Side-chain swaps in a nanobody against a bacterial phosphoribosyl-ATP pyrophosphatase

Target, phosphoribosyl-ATP pyrophosphatase: MKMTVYEEIFEVIKQRKADFENGTSQENSYTCYLFEKGVDKICKKIGEEATETVIAAKNNDNDELKNEINDLLYHIMVLCANQGLDWSEVEKVLEERNEKIGNLKKFHTVDKNT

Starting nanobody, numbered sequentially rather than by an antibody scheme: EVQLVESGGGLVQAGDSLRLSCTASGRSIGPSNVAWFRQAPGKEREFVSVIKRVVGKTDYADSVRGRFSISADSAKNTVYLQMNSLKPEDTAVYYCAVDRSMFITNPEDPGSYEHWGQGTQVTVSS

In silico complex, binder last:
Amino acid sequence: MKMTVYEEIFEVIKQRKADFENGTSQENSYTCYLFEKGVDKICKKIGEEATETVIAAKNNDNDELKNEINDLLYHIMVLCANQGLDWSEVEKVLEERNEKIGNLKKFHTVDKNT
Amino acid sequence: EVQLVESGGGLVQAGDSLRLSCTASGRSIGPSNVAWFRQAPGKEREFVSVIKRVVGKTDYADSVRGRFSISADSAKNTVYLQMNSLKPEDTAVYYCAVDRSMFITNPEDPGSYEHWGQGTQVTVSS
């Protein structure tokens, strides 16, 4: 199955975390830099990107808004990896909520992975 | 809102080294692609180098490969271009540019970049 863009990004993030943990951090990687600085820096970046998202929305600037949303999601994914939380676990919460909605039936199939 | 400021240009002799800096203000450029372009008088703006900061990968135009090196300092929100073994052909205004996608596909295309600095002049005399 074809991976989504978010799954591809998270795989890169996991690779940079492994590099950091093994002492082989990519010197020019912002992702490795975030793991080196740790949870306080990552959370600070999440707050900053969330604020920029609000500003872009209030300015009615959809080009900037989509960029700020993606920056926010990237830093949230870095936080997930820093805490040992796989992105699939986050997705599973929503999948489980969808399966509990009334009589709404979906095939939960293994025919897609991505 | 993102403002890019290049610095470090000047007049040097062939064979000398020079280091350019591109510092971003207003917003962090951490998860971005940052490139250097240059434009000589009467010529089109040409690609020099790119750093893909999420992954930490770099690339260079063939004309500068082996002589120029691009790097980043995330704490200072700054990207550097180290230029060694300078030649008169390297004379140009050097611009830094930022693209905020995670996976840039056409880093050599100036149209891929949404924010540009004002440029810094590099002049290499023979």

The target site was mostly helical. It comprised a hydrophobic patch (Val5, Ile9, Val12, Tyr74), an acidic cluster (Glu64, Glu68, Asp71) and a loop from Gln26 to Ser29 leading into Tyr30. The nanobody met it with all three complementarity-determining regions (CDRs) and part of its framework. All structures and binding effects here were computed and would need confirming by experiment.

1. The swap p.Gly56Thr replaced a CDR2 glycine that grazed target Asn28 and Ser29. Predicted affinity fell. The threonine packed against target Gln26 and Ser29 and hydrogen-bonded to the latter, but binder Val54 lost its backbone bonds to target Ser29 and Thr31, and binder Arg27 its salt bridge to Asp71. The added side chain probably disturbed the fit of CDR2.

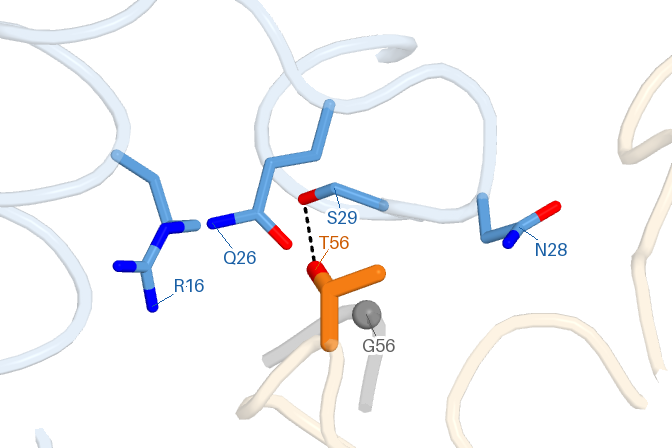
The swap p.Gly56Thr beside target Gln26, Asn28 and Ser29, with the old side chain gray, the new one orange and target residues blue. Only one of the repeated predictions is pictured each time, with dashes for its possible hydrogen bonds; some don't hold up in repeat predictions, and the text doesn't count them.

2. In p.Arg100Val/p.Glu114Asn, CDR3 gave up an arginine that formed salt bridges with target Glu64, Glu68 and Asp71, and a glutamate that brushed target Asn67. The mutant underperformed badly in silico. No reliable pose emerged. Losing the positive charge facing the acidic cluster was the likelier cause, although the swaps were not separated.

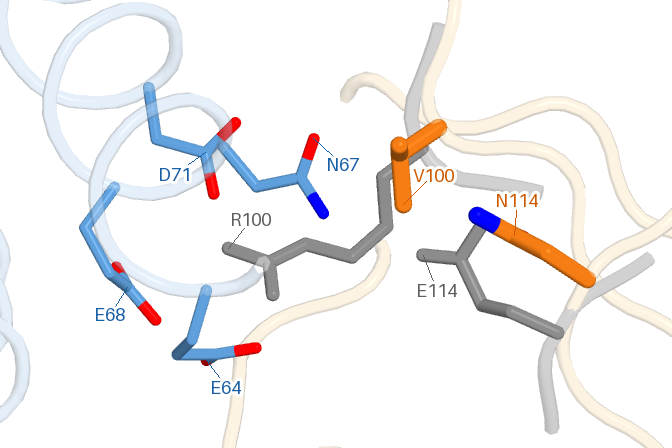
The p.Arg100Val/p.Glu114Asn mutant with target Glu64, Asn67, Glu68 and Asp71.

3. The pair p.Gly30Tyr/p.Pro31Glu altered CDR1, where the glycine skimmed target Tyr30 and the proline rested against target Tyr30, Tyr74 and His75. It was predicted to impair binding severely, and the complex could not be modelled with confidence. Either a bulky ring or a carboxylate near target Asp71 might have been hard to accommodate.

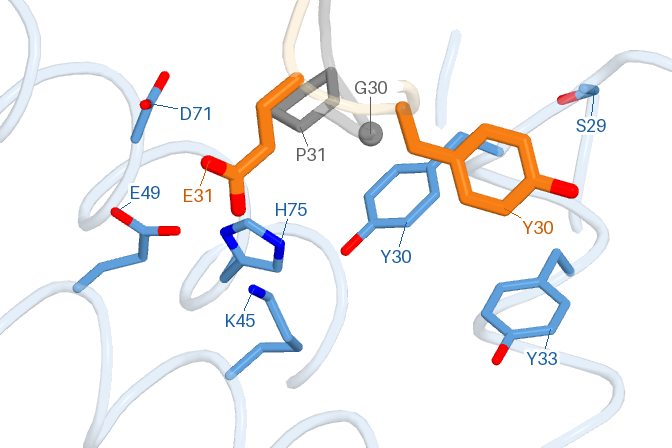
The p.Gly30Tyr/p.Pro31Glu mutant laid onto the earlier design's pose, near target Tyr30, Asp71 and His75.

4. With p.Gly30Ser/p.Pro31Ile, the same glycine and proline beside the target's aromatic rings were exchanged for uncharged residues. This mutant ranked worse. The serine packed against target Tyr30, and the isoleucine added Asp71 to the proline's partners. However, binder Arg100 lost its bridges to target Glu64 and Glu68, and binder Phe103 left Glu8, suggesting that extra bulk in CDR1 shifted CDR3.

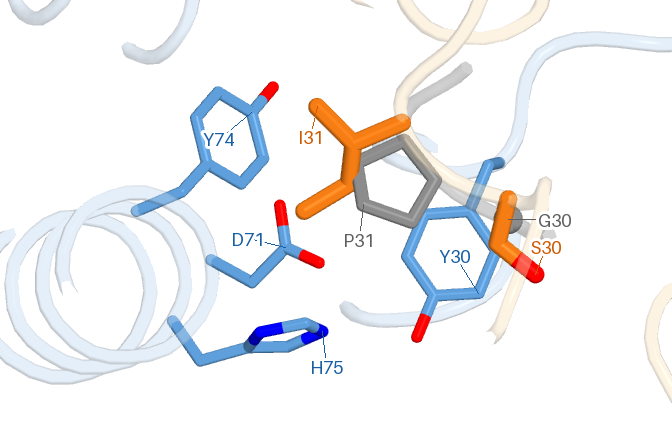
The p.Gly30Ser/p.Pro31Ile mutant with target Tyr30, Asp71, Tyr74 and His75.

5. In CDR2, p.Arg53Lys changed a residue that lay against target Tyr30 and shared a backbone-to-backbone hydrogen bond with it. Predicted affinity rose, making this the best design so far. Lysine kept both interactions and the positive charge, so the contacts did not explain the gain.

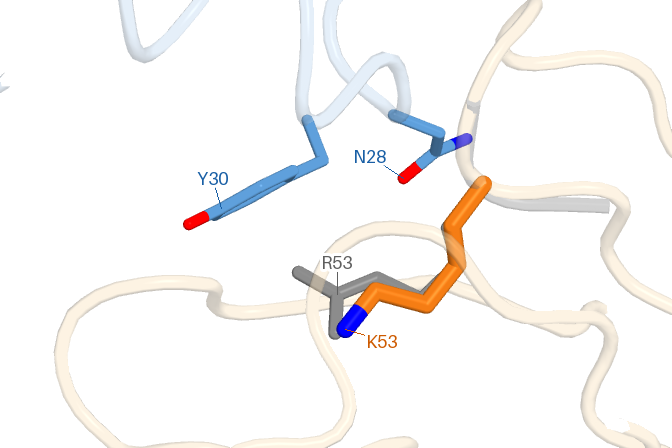
The swap p.Arg53Lys beside target Asn28 and Tyr30.

6. On that background, p.Gly26Val/p.Ser28Gly replaced CDR1 residues in faint contact with target Glu52 and Lys45, respectively. The pair was expected to reduce affinity. Neither new residue touched the target steadily, although binder Val55 now packed against target Arg16. Moving a glycine may have changed the shapes available to CDR1.

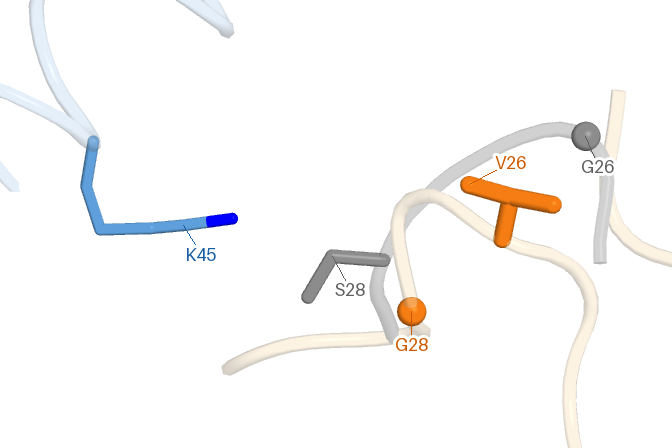
The p.Gly26Val/p.Ser28Gly mutant near target Lys45.

7. The swap p.Val55Ser removed a CDR2 valine in light contact with target Val12, Arg16, Gln26 and Ser29. The mutant ranked far worse. Serine still grazed the last three but no longer reached Val12, a small difference that hardly accounted for so large a drop.

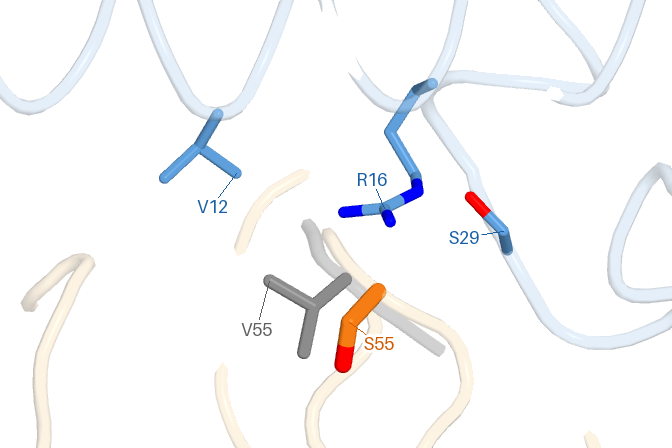
The swap p.Val55Ser with target Val12, Arg16 and Ser29.

8. In p.Ser28Trp/p.Gly30Val, larger residues replaced the CDR1 serine and glycine that skimmed target Lys45 and Tyr30. Predicted affinity fell sharply. The tryptophan found no steady partner, and the valine only brushed target Asp71 and His75. Binder Val55 gained packing against Arg16, but binder Pro31, Arg100 and Phe103 lost target His75, Glu68 and Glu8, respectively. Crowding in CDR1 again seemed to unsettle other contacts.

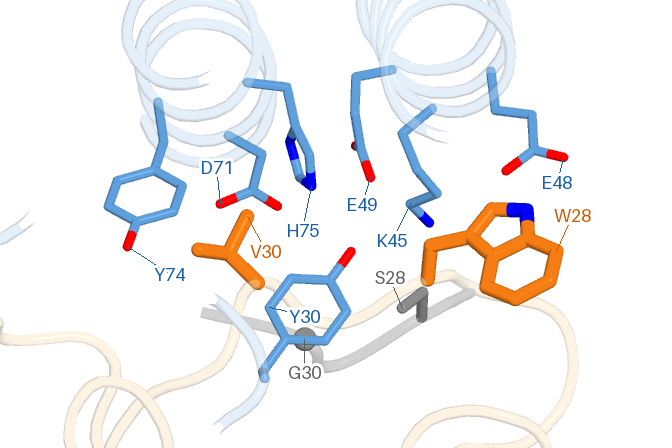
The p.Ser28Trp/p.Gly30Val mutant with target Tyr30, Lys45, Asp71 and His75.

9. Next, p.Lys53Gln replaced the lysine that packed against target Tyr30 and bonded to its backbone. It underperformed the best design so far in silico. Glutamine preserved the backbone bond but lost the packing, and its polar amide may have been a poor neighbour for the ring.

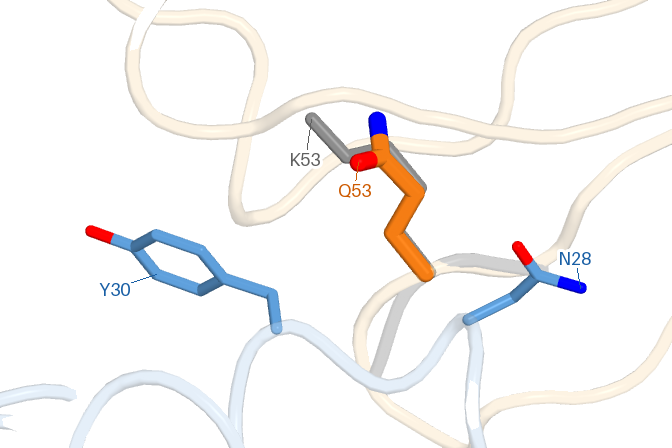
The swap p.Lys53Gln beside target Asn28 and Tyr30.

10. The mutant p.Val55Ser/p.Glu114Gln changed both the valine lying lightly on target Val12, Arg16, Gln26 and Ser29 and the glutamate near target Asn67. It was predicted to improve binding and became the best design so far. Serine kept all those light contacts, glutamine had no steady partner, and binder framework Ala75 gained packing against target Tyr33. Since the serine alone had ranked far worse, the benefit apparently came from the glutamine or the combination, perhaps by removing a negative charge near the acidic cluster.

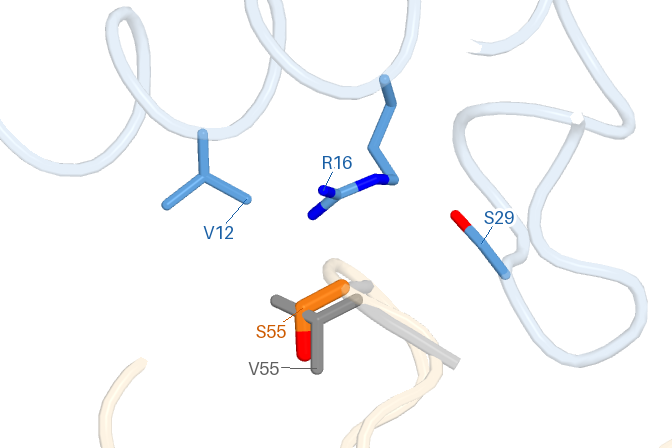
The p.Val55Ser swap of the double mutant, with target Val12, Arg16 and Ser29.

11. In CDR3, p.Phe103Tyr added a hydroxyl to a ring seated against target Val5, Glu8, Ile9 and Val12. This was expected to reduce affinity greatly. Tyrosine retained only Val5 and Ile9, probably because its longer, polar tip fitted the largely hydrophobic patch poorly.

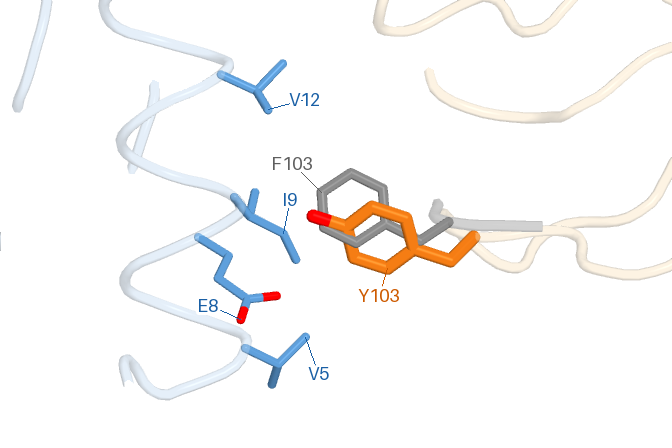
The swap p.Phe103Tyr with target Val5, Glu8, Ile9 and Val12.

12. The pair p.Arg27Tyr/p.Pro31Lys removed a CDR1 arginine then bridging to target Glu49, Glu52, Glu64 and Glu68, along with the proline against target Tyr30, Tyr74 and His75. The mutant ranked far worse and yielded no trustworthy pose. Loss of either the salt bridges or the compact proline could have been responsible.

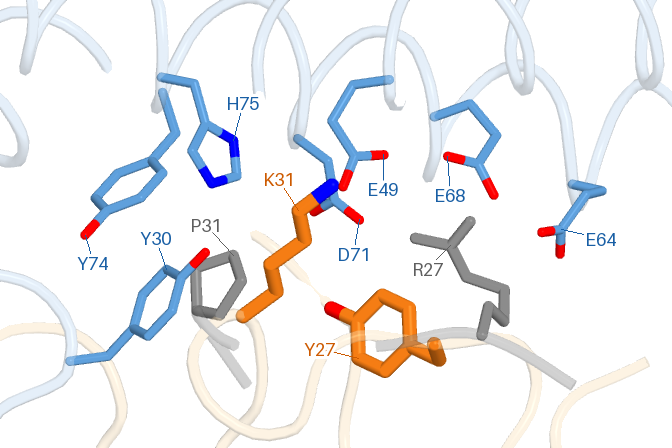
The p.Arg27Tyr/p.Pro31Lys mutant laid onto the earlier design's pose, near target Tyr30, Glu49, Glu68 and Tyr74.

13. In p.Lys53Leu/p.Phe103Leu, leucines replaced the lysine against target Tyr30 and the phenylalanine against target Val5, Glu8, Ile9 and Val12. The mutant outperformed the best design so far in silico and took its place. Binder Leu53 kept only the backbone bond to Tyr30, and binder Leu103 packed only against Ile9. Compact nonpolar side chains may have suited both sites, but the reduced contacts did not explain the gain, and neither swap could be credited alone.

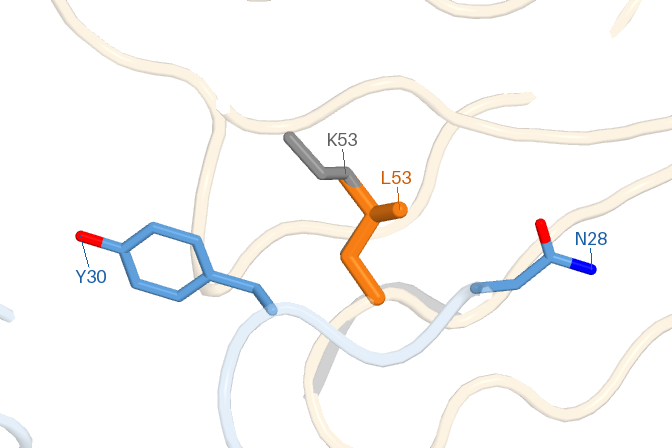
The p.Lys53Leu swap of the double mutant, beside target Asn28 and Tyr30.

14. The swap p.Gly56Ser placed a small polar residue where glycine grazed target Asn28 and Ser29. It was predicted to impair binding. Serine packed against both and hydrogen-bonded to target Gln26. As with threonine, new contacts brought no advantage, suggesting that this turn depended on glycine's backbone freedom.

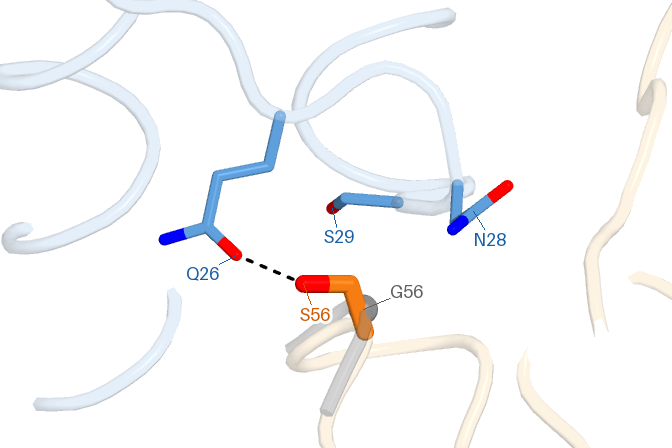
The swap p.Gly56Ser with target Gln26, Asn28 and Ser29.

15. With p.Ser55Trp, a large ring replaced the serine, which by then made a backbone hydrogen bond with target Arg16. Predicted affinity declined. Tryptophan packed against target Val12, but the bond disappeared, as did the contact of binder Ala75 with target Tyr33. Its bulk may have displaced the nanobody.

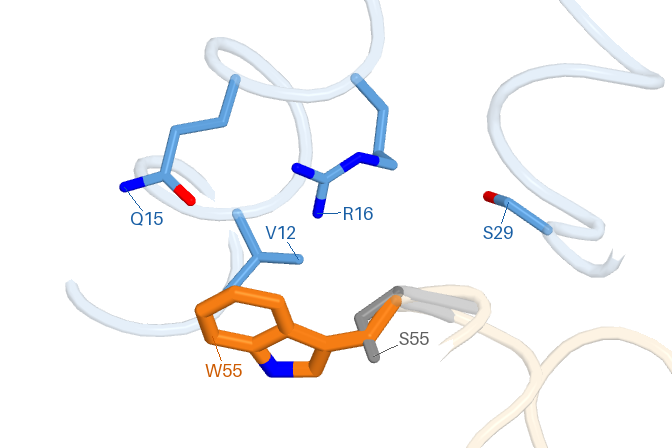
The swap p.Ser55Trp with target Val12, Gln15, Arg16 and Ser29.

16. The pair p.Leu53His/p.Leu103Trp put rings in place of the leucines bonded to the backbone of target Tyr30 and packed against target Ile9. It underperformed by a wide margin in silico. Histidine kept the bond and added packing against Tyr30, while tryptophan traded Ile9 for Val12. Binder Pro31 lost target His75, and binder Met102 lost target Asn70. The tryptophan was plausibly too large, although histidine may have contributed.

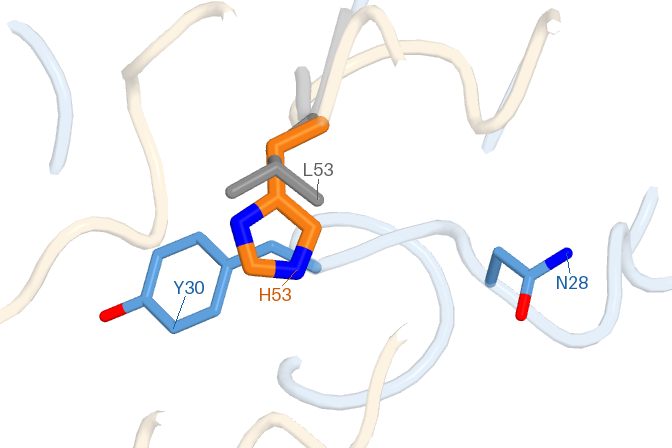
The p.Leu53His swap of the double mutant, beside target Asn28 and Tyr30.

17. In p.Gly56Ala/p.Arg100Tyr, the swaps removed the glycine near target Asn28 and Ser29 and the arginine that engaged the acidic cluster and target Asn67. Predicted affinity dropped steeply. Alanine packed against target Gln26, Asn28 and Ser29, while tyrosine kept only Asn67. Binder Arg27 gained a hydrogen bond to the Asn67 backbone, and binder Leu103 reached target Glu8. These additions seemingly could not offset the lost salt bridges, and losing the glycine may also have cost something.

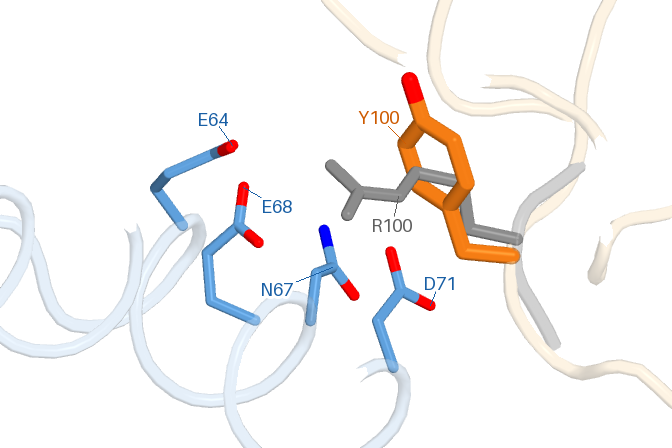
The p.Arg100Tyr swap of the double mutant, with target Glu64, Asn67, Glu68 and Asp71.

The best design overall was mutant 13, which carried p.Arg53Leu/p.Val55Ser/p.Phe103Leu/p.Glu114Gln relative to the start. It ranked far better than the starting nanobody, and its interface was predicted with confidence.

Final sequence: EVQLVESGGGLVQAGDSLRLSCTASGRSIGPSNVAWFRQAPGKEREFVSVIKLVSGKTDYADSVRGRFSISADSAKNTVYLQMNSLKPEDTAVYYCAVDRSMLITNPEDPGSYQHWGQGTQVTVSS

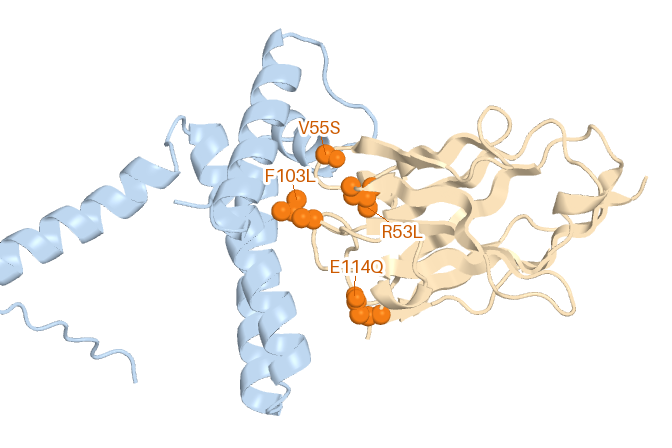
The whole final complex, with the target pale blue, the binder pale orange and side chains that differ from the start as orange spheres.

Taken together, the predictions favored positive charge facing the target's acidic cluster, supplied by binder Arg100 and Arg27. They favored nonpolar side chains on the hydrophobic patch, with binder Val54 against target Val12 and Tyr74, Met102 against Ile9 and Tyr74, and Leu103 against Ile9. Binder Pro31 sat against target Tyr30, Tyr74 and His75. Evidence for keeping the arginines and proline came only from paired swaps, and binder Val54 and Met102 were never varied.

Around the target loop, the modelled interface relied on backbone hydrogen bonds involving binder Leu53, Val54, Ser55 and framework Ala72, while binder Ser74 and Ala75 covered target Tyr33. Ser55 was favored only together with neutral Gln114, and the two leucines were tested only as a pair. The predictions argued against any tested replacement for binder Gly56, extra bulk around Gly30, glutamine at 53, tryptophan at 55, and rings larger than phenylalanine at 103. Preserving the salt bridges and backbone fit generally served predicted affinity better than adding side-chain contacts.